Design review of a nanobody against a Micromonosporaceae excisionase family protein

The target was an excisionase family DNA binding protein from Micromonosporaceae.

Target sequence: MWTEERIRALGAVTTVATAASIFAISRSTAYELVQLNEFPVPVLRFGSRYRVPVAAIIAALHMAPAADSEEPHRTT

Starting nanobody, numbered sequentially along the chain: EVQLVESGGGLVQAGESLRLSCAASGSRLSLVIVGWYRQPPGKQREGVAAIIGDGSGNYAESVKGRFAISKANAKNTVYLQMNSLRPEDTAVYYCKVVLQNRDYWGQGTQVTVSS

A model of the two together, with the target as the first chain:
């Protein structure tokens, strides 16, 4: 089970495979979404490798609709 | 550009059910981080239900046991099954998707529950 504390412990960046585990999708689905630019977070490319910013993962999880939380960008 | 279209809202009596749909336009979208919000009359928009990937749904306490979120990835559609509706569930319901750390919202669908 991925807690926010465990995610932060990954460091500044992580792999697409680890991000897939956090987002509860298969590795093959994750790589497909990266290639289509449909991944939930930006993915960085360093040579032949992808890196996923951990801060972006946490921000995306906080953007999910959550029980009893305030919604960003509301107009009221 | 992703567009979300909600449907299935309407006027119902307390105790009845409705199923909301949110269809994502654009043939290649995956609904990884997706959920439903609602805005009751005169109140702030609030989270109702969310699903991340193929995981379990998360729900606001006020709807647990009555609402169920699901998705059909092949149809790029997310659903909200709303059972045992109450007048306090009256709101405009919005779906939201997160892509590339950006929020994408539907235009909303009105749900009105009369007593």
């Amino acid at each position: 089970m991925w807690t926010e504390e465990r995610i932060r412990a990954l460091g500044a960046v992580t792999t697409v495979a680890t991000a897939a585990s956090i987002f509860a999708i298969s590795r093959s689905t994750a790589y497909e979404l990266v290639q289509l630019n449909e991944f939930p977070v930006p993915v960085l490319r360093f040579g032949s490798r992808y890196r996923v910013p951990v801060a972006a993962i946490i921000a995306a999880l906080h953007m999910a609709p959550a029980a009893d939380s305030e919604e960003p960008h509301r107009t009221t | 550009e992703v567009q979300l279209v909600e449907s299935g809202g309407g006027l119902v009596q307390a105790g009845e059910s409705l199923r909301l749909s949110c269809a994502a336009s654009g043939s290649r979208l995956s609904l990884v981080i997706v959920g439903w919000y609602r805005q009751p009359p005169g109140k702030q928009r609030e989270g109702v239900a969310a699903i991340i990937g193929d995981g379990s749904g998360n729900y606001a306490e006020s709807v647990k046991g009555r609402f169920a979120i699901s998705k059909a990835n092949a149809k790029n559609t997310v659903y909200l099954q709303m059972n045992s509706l109450r007048p306090e569930d009256t709101a405009v319901y919005y779906c939201k998707v997160v892509l590339q750390n950006r929020d994408y919202w539907g235009q909303g669908t009105q749900v009105t529950v009369s007593s």

All structures and binding effects described here were predicted by computation, and none was measured in a laboratory.

1. Carrying L29→I + V98→L, the binder was predicted to bind far worse than the starting design, which remained the parent sequence. In CDR1, L29 had rested against target E38 and hydrogen-bonded to it through the backbone, while V98 in CDR3 had lain against target M63. The variant could not be placed reliably. Both swaps kept hydrophobic character, suggesting that shape mattered at one or both sites.

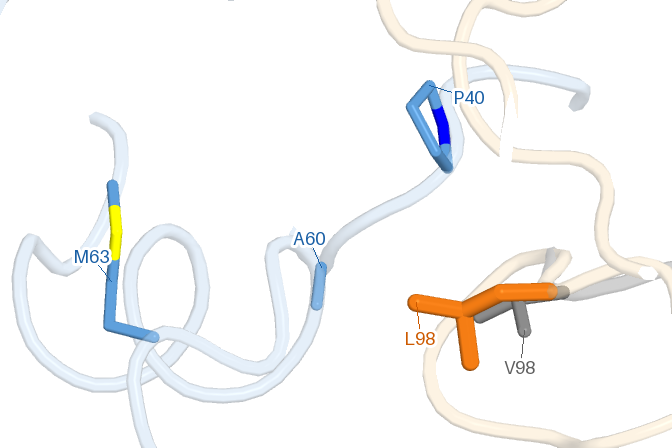
V98→L beside target P40, A60 and M63, with the old side chain gray, the new one orange and target residues blue. Throughout, dashed lines are the polar contacts of just the one model drawn; the text follows the consensus of the predictions, so the two can differ.

2. N58→K + V98→I appeared beneficial to predicted binding, and the variant became the parent sequence. In CDR2, N58 had made no lasting contact, whereas K58 grazed target A66. I98 stayed against target M63, adding a carbon while keeping valine's branch near the backbone, which may have suited this nonpolar surface. Binder L29 gained target E32 but lost its hydrogen bond to E38, and binder R28 and S30 stopped packing against target L36 and L33. Neither swap could be credited alone.

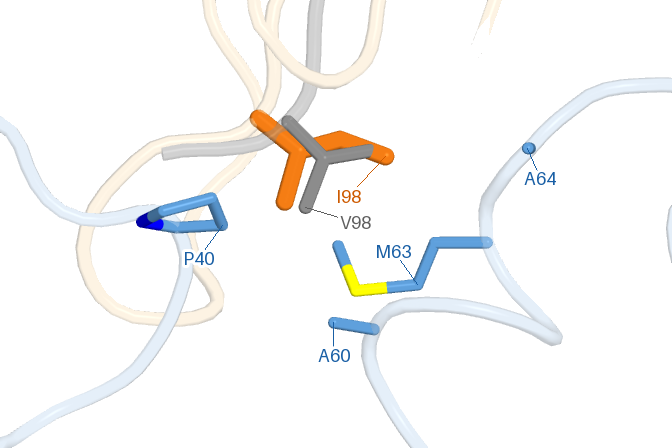
V98→I with target P40, A60, M63 and A64.

3. S27→H + N101→I greatly weakened predicted binding and was dropped. In the parent sequence, S27 in CDR1 hydrogen-bonded to target E38. N101 in CDR3 paired backbones with target P40, lay against V41 and P42, and hydrogen-bonded to the backbone of A56. No dependable complex emerged, so the loss of either small polar side chain was only a possible cause.

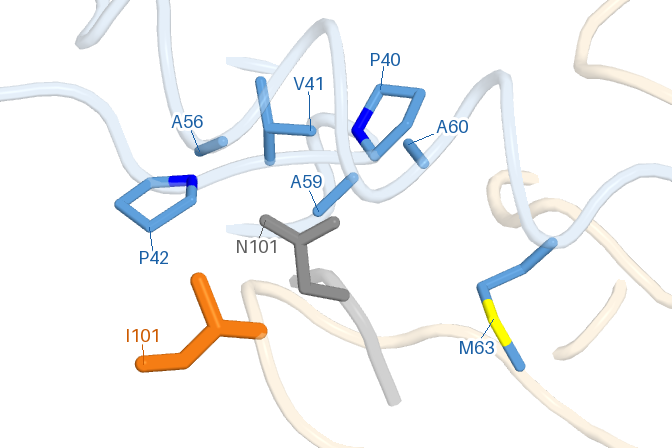
N101→I among target P40, V41, P42 and A56.

4. If the binder took on I98→L + L99→P, its engagement was expected to be severely impaired, so the parent sequence stood. I98 had contacted target M63 and L99 target E38, but the variant found no convincing position. Proline restricts the backbone and may have distorted CDR3. Leucine at 98 was also suspect, having accompanied the same result in step 1.

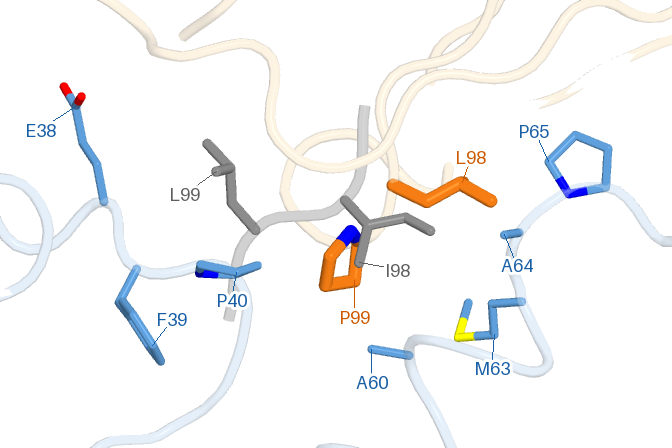
I98→L + L99→P near target E38, P40, A60 and M63.

5. With S27→M + K96→N, the binder was greatly impaired in modelled binding relative to the parent sequence, which was kept. S27 had hydrogen-bonded to target E38, and K96 in CDR3 to the backbone of target M63. Methionine lacks serine's hydroxyl and asparagine lacks lysine's reach, so both bonds were plausibly at risk, although the variant's placement was too uncertain to tell.

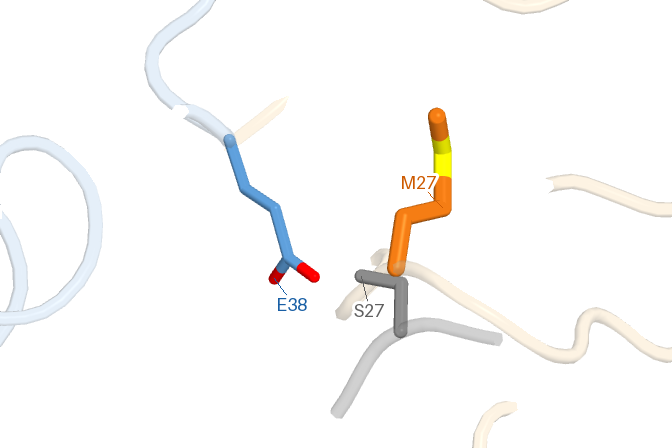
S27→M beside target E38, with the variant overlaid on the parent's pose.

6. L29→F + I98→Y appeared detrimental to computed binding and was set aside. L29 had nestled against target E32 and L33, whereas F29 only brushed L33 and E38. Y98 reached target A60 as well as M63. Binder Q100 gained contacts with target N37 and E38, but binder N101 lost target V41 and its hydrogen bond to A56. The aromatic rings may have been accommodated at the cost of shifting CDR3.

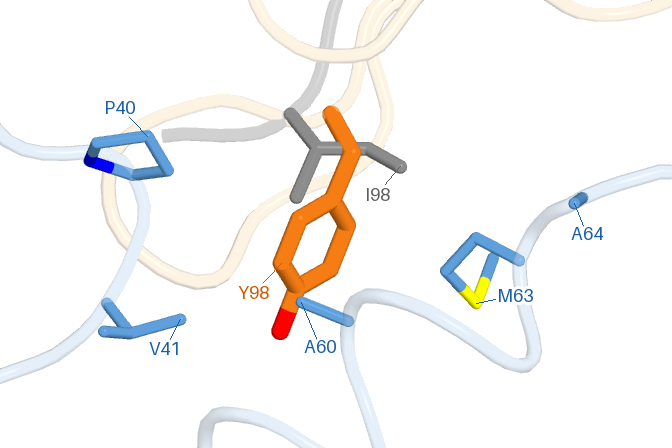
I98→Y with target P40, V41, A60 and M63.

7. I33→F + A50→E sharply weakened predicted binding and was not kept. I33 in CDR1 had sat among target F23, P40, A60 and A64, and A50 in CDR2 against target P65. The variant had no trustworthy bound arrangement. Phenylalanine may have crowded the first site, or glutamate may have put an uncompensated charge against the nonpolar proline.

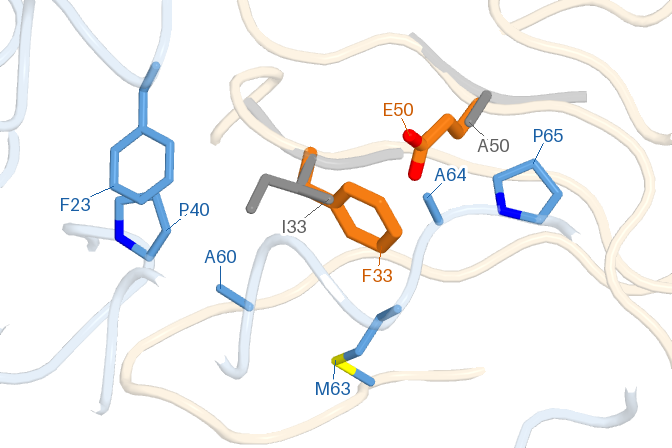
I33→F + A50→E near target F23, P40, A60 and P65.

8. Once the binder took on I52→Y + N101→A, its engagement was predicted to be heavily impaired, and the parent sequence stayed. I52 in CDR2 had leaned on target F23, while N101 had engaged target P40, V41, P42 and A56. New contacts could not be assigned with confidence. Tyrosine may have been too bulky beside F23, and alanine offered no side-chain hydrogen bond.

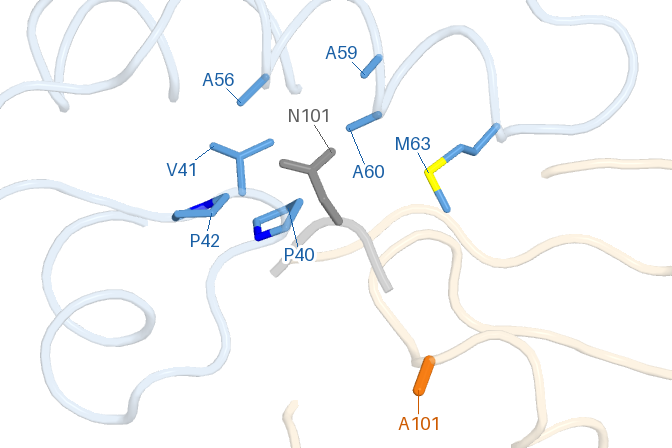
N101→A near target P40, V41, P42 and A56, with the variant overlaid on the parent's pose.

9. Carrying L99→I + Q100→N, the binder was improved in predicted binding and became the new parent sequence. I99 lay against target E38, as leucine had. N100 kept the backbone pairing with target F39 and P40, and exchanged glutamine's additional bond to the F39 backbone for hydrogen bonds to the side chain and backbone of target N37. Binder I98 also gained target A60. The shorter amide seemed to suit this target loop, though its effect was not separated from that of I99.

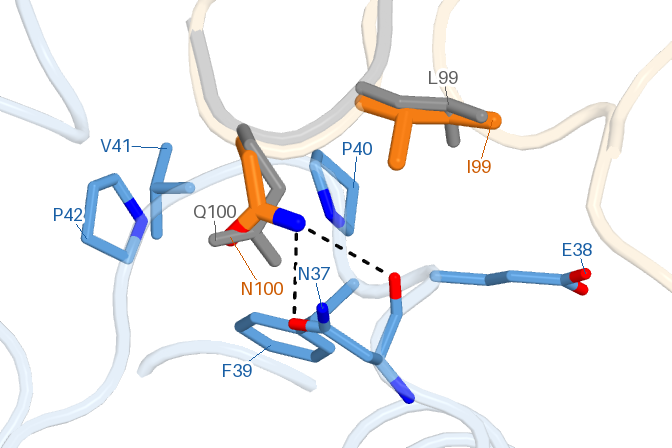
L99→I + Q100→N along target N37, E38, F39 and P40.

10. D54→E + N101→P appeared highly detrimental to modelled binding and was discarded. E54 in CDR2 preserved the backbone pairing of D54 with target A24. P101, however, lost the hold that N101 had on target P40, V41, P42 and A56. Proline has no backbone NH to donate, a likely reason. Binder N100 picked up target V41 but lost its bond to the N37 backbone, while binder K96 lost its bond to target M63 and binder I98 left target A60.

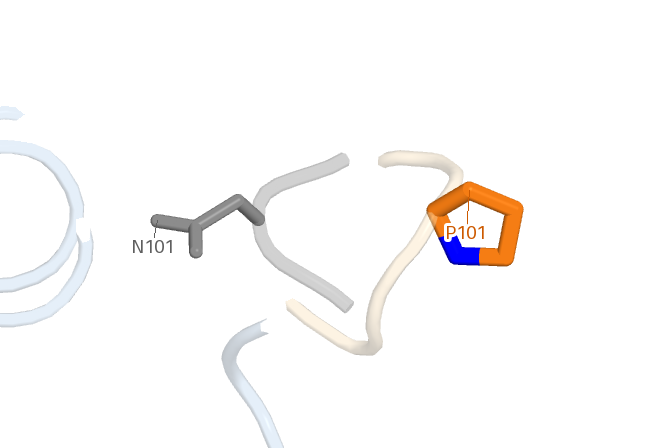
N101→P, with the earlier binder overlaid on the new pose and no target residue near enough to draw.

11. I33→L + I52→D weakened computed binding by a wide margin, leaving the parent sequence in place. Both isoleucines had pressed against target F23, with I33 also meeting target P40 and A60. No reliable pose was found for the variant. Aspartate is a poor partner for a nonpolar ring face, and leucine's different branching may also have spoiled the fit.

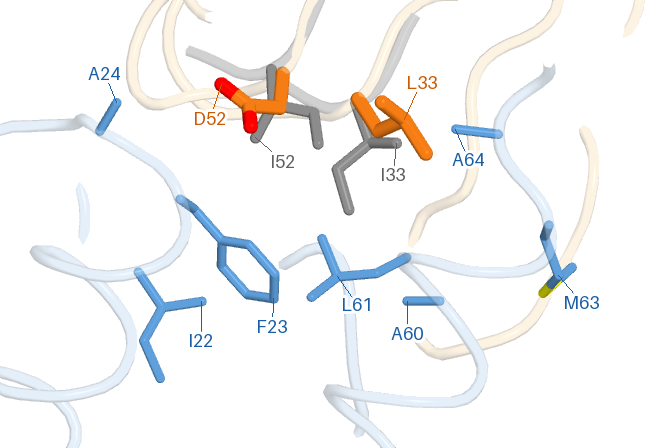
I33→L + I52→D near target F23, A24 and A60, with the variant overlaid on the parent's pose.

12. If the binder took on L29→I + N101→I, its engagement was expected to be impaired, so neither swap was retained. Binder residue 29 moved from target T29 to E32. I101 kept the backbone pairing with target P40 and extended its packing to A59, A60 and M63, but lacked the hydrogen bond to A56, and binder I98 lost target A60. Wider hydrophobic contact may not have repaid that bond. Since a pose survived here, V98→L and S27→H became the likelier causes of the larger losses in steps 1 and 3.

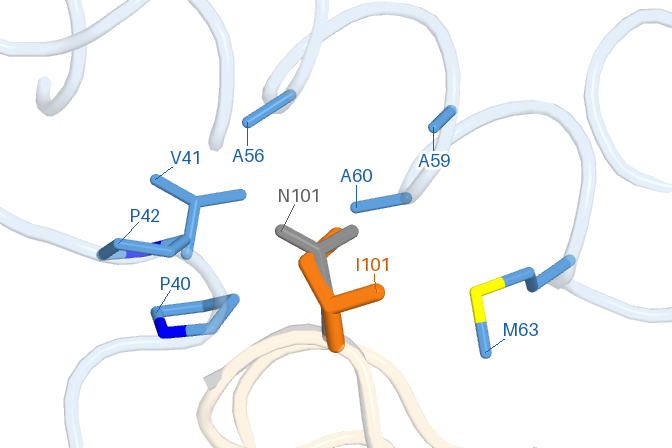
N101→I among target P40, P42, A56, A59, A60 and M63.

13. Bearing A50→W + N101→W, the binder was predicted to bind less well than the parent sequence, which was retained. W50 added target A64 to the existing P65 contact. W101 kept its pairing with target P40 and reached A59 and A60, but gave up the hydrogen bond to A56. Binder N100 also lost its bonds to target N37 and P40, suggesting that the added bulk disturbed the polar contacts of CDR3.

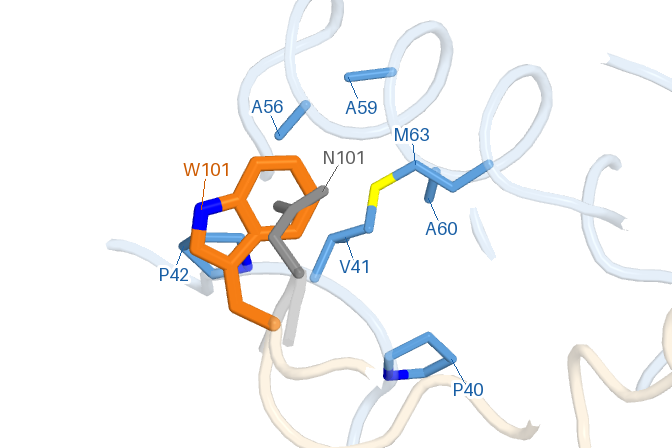
N101→W among target P40, P42, A56, A59 and A60.

14. K96→W + N101→A appeared detrimental to predicted binding and was not carried forward. W96 lay along target M63, A64 and P65 in place of lysine's hydrogen bond. A101 retained only the backbone pairing with target P40 and contact with P42. Binder I98 and D103 gained target P40 and M63 respectively, while binder I33 lost target A60 and binder N100 its bond to the target N37 backbone. Again, new packing seemed a poor exchange for hydrogen bonds.

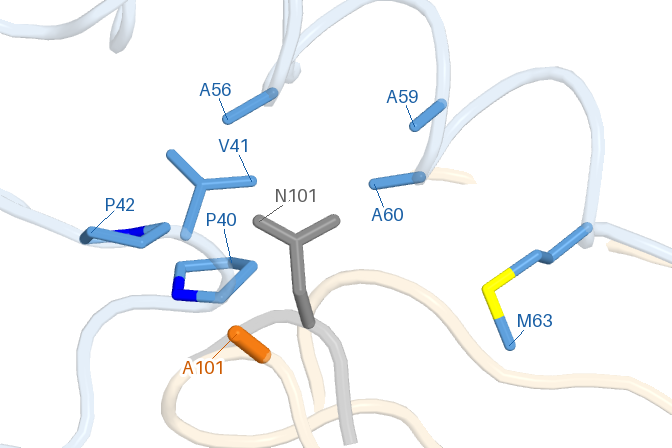
N101→A with target P40, V41, P42 and A56.

15. S27→F + R28→T greatly weakened modelled binding and was dropped. S27 had hydrogen-bonded to target E38, which binder R28 had only skimmed, and the variant could not be positioned with any certainty. Histidine, methionine and phenylalanine at 27 had now all accompanied this result. That pointed to a need for the small hydroxyl side chain, although each had come with a second swap.

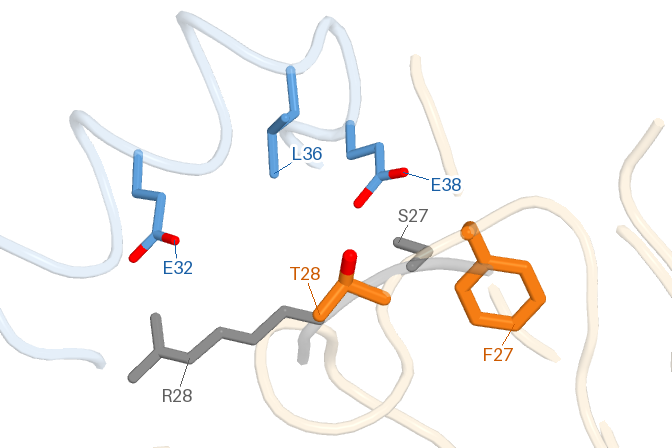
S27→F + R28→T near target E32, L36 and E38.

16. When the binder took on S30→Y + G53→L, its engagement was predicted to be severely impaired, and the parent sequence stood. S30 in CDR1 had lightly touched target L33 and E38, while G53 in CDR2 had paired backbones with target F23. No credible complex was obtained. Glycine may have allowed a close approach that leucine blocked, but the large tyrosine could also have interfered.

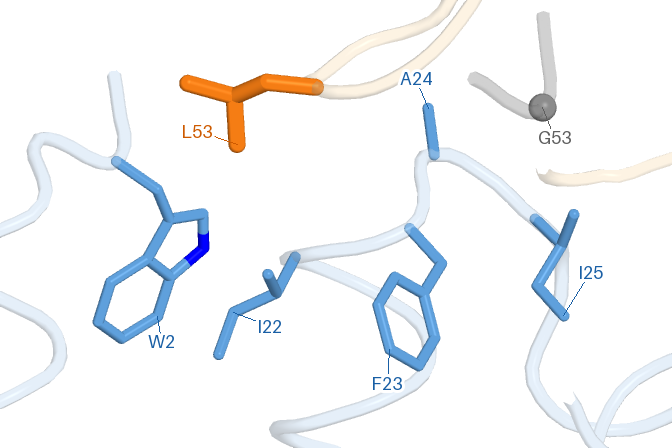
G53→L near target I22, F23, A24 and I25, with the variant overlaid on the parent's pose.

17. Carrying G26→A + R102→T, the binder was impaired in computed binding relative to the parent sequence, and both swaps were dropped. G26 in CDR1 had lacked a stable contact, and A26 just reached target E38. R102 in CDR3 had grazed target M63, whereas T102 touched nothing consistently. Binder N100 lost its bonds to target N37, and binder N101 lost target V41. The marginal contacts at the swapped sites did not explain these losses.

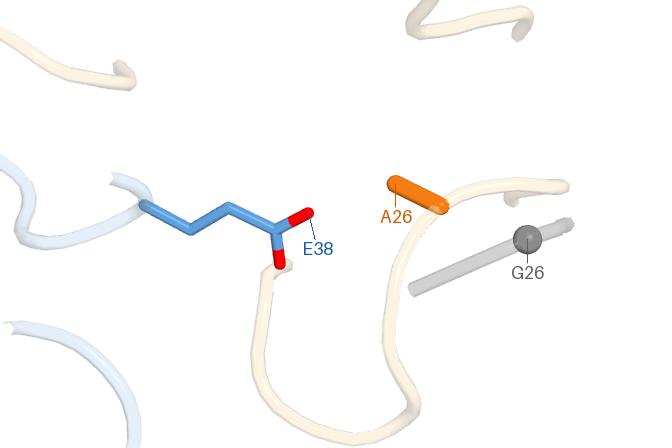
G26→A beside target E38.

The best design came from step 9 and carried N58→K + V98→I + L99→I + Q100→N. Its predicted binding was far better than that of the starting design, and its interface was modelled with moderate confidence.

Final sequence: EVQLVESGGGLVQAGESLRLSCAASGSRLSLVIVGWYRQPPGKQREGVAAIIGDGSGKYAESVKGRFAISKANAKNTVYLQMNSLRPEDTAVYYCKVIINNRDYWGQGTQVTVSS

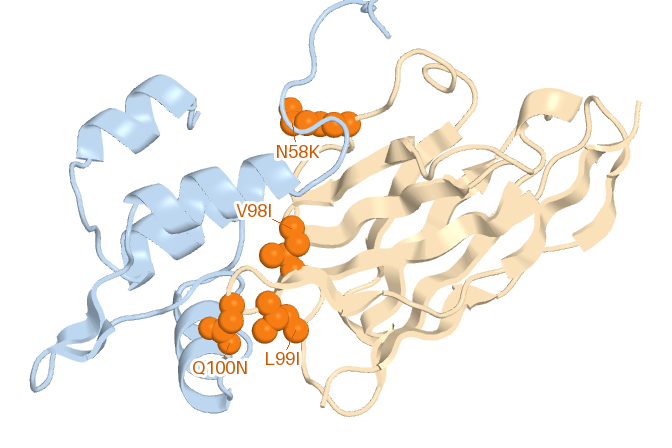
The whole final complex, with the target pale blue, the binder pale orange and side chains that differ from the start as orange spheres.

Because swaps always came in pairs, the preferences at single positions remained inferences. The predictions favored a CDR3 that followed the target loop from N37 to P42, with short amides at binder 100 and 101. These paired backbones with target F39 and P40 and added hydrogen bonds to N37 and A56. Beside them, the favored binder had isoleucine at 98 against target A60 and M63, isoleucine at 99 against target E38, and lysine at 96 reaching the target M63 backbone.

The predictions also favored aliphatic side chains at binder 32, 33 and 52 around target F23, with the backbones of binder G53 and D54 paired to target F23 and A24. Serine at binder 27 suited target E38, and binder A50 and framework Y37 covered target P65. Binder K58 met target S69, though its own contribution was unclear.

The predictions disfavored variants with proline at binder 99 or 101, leucine or tyrosine at 98, larger residues at 27 or 53, acidic residues at 50 or 52, or replacements for I33. Above all, none of the variants that traded CDR3 hydrogen bonds for broader hydrophobic contact was predicted to bind better.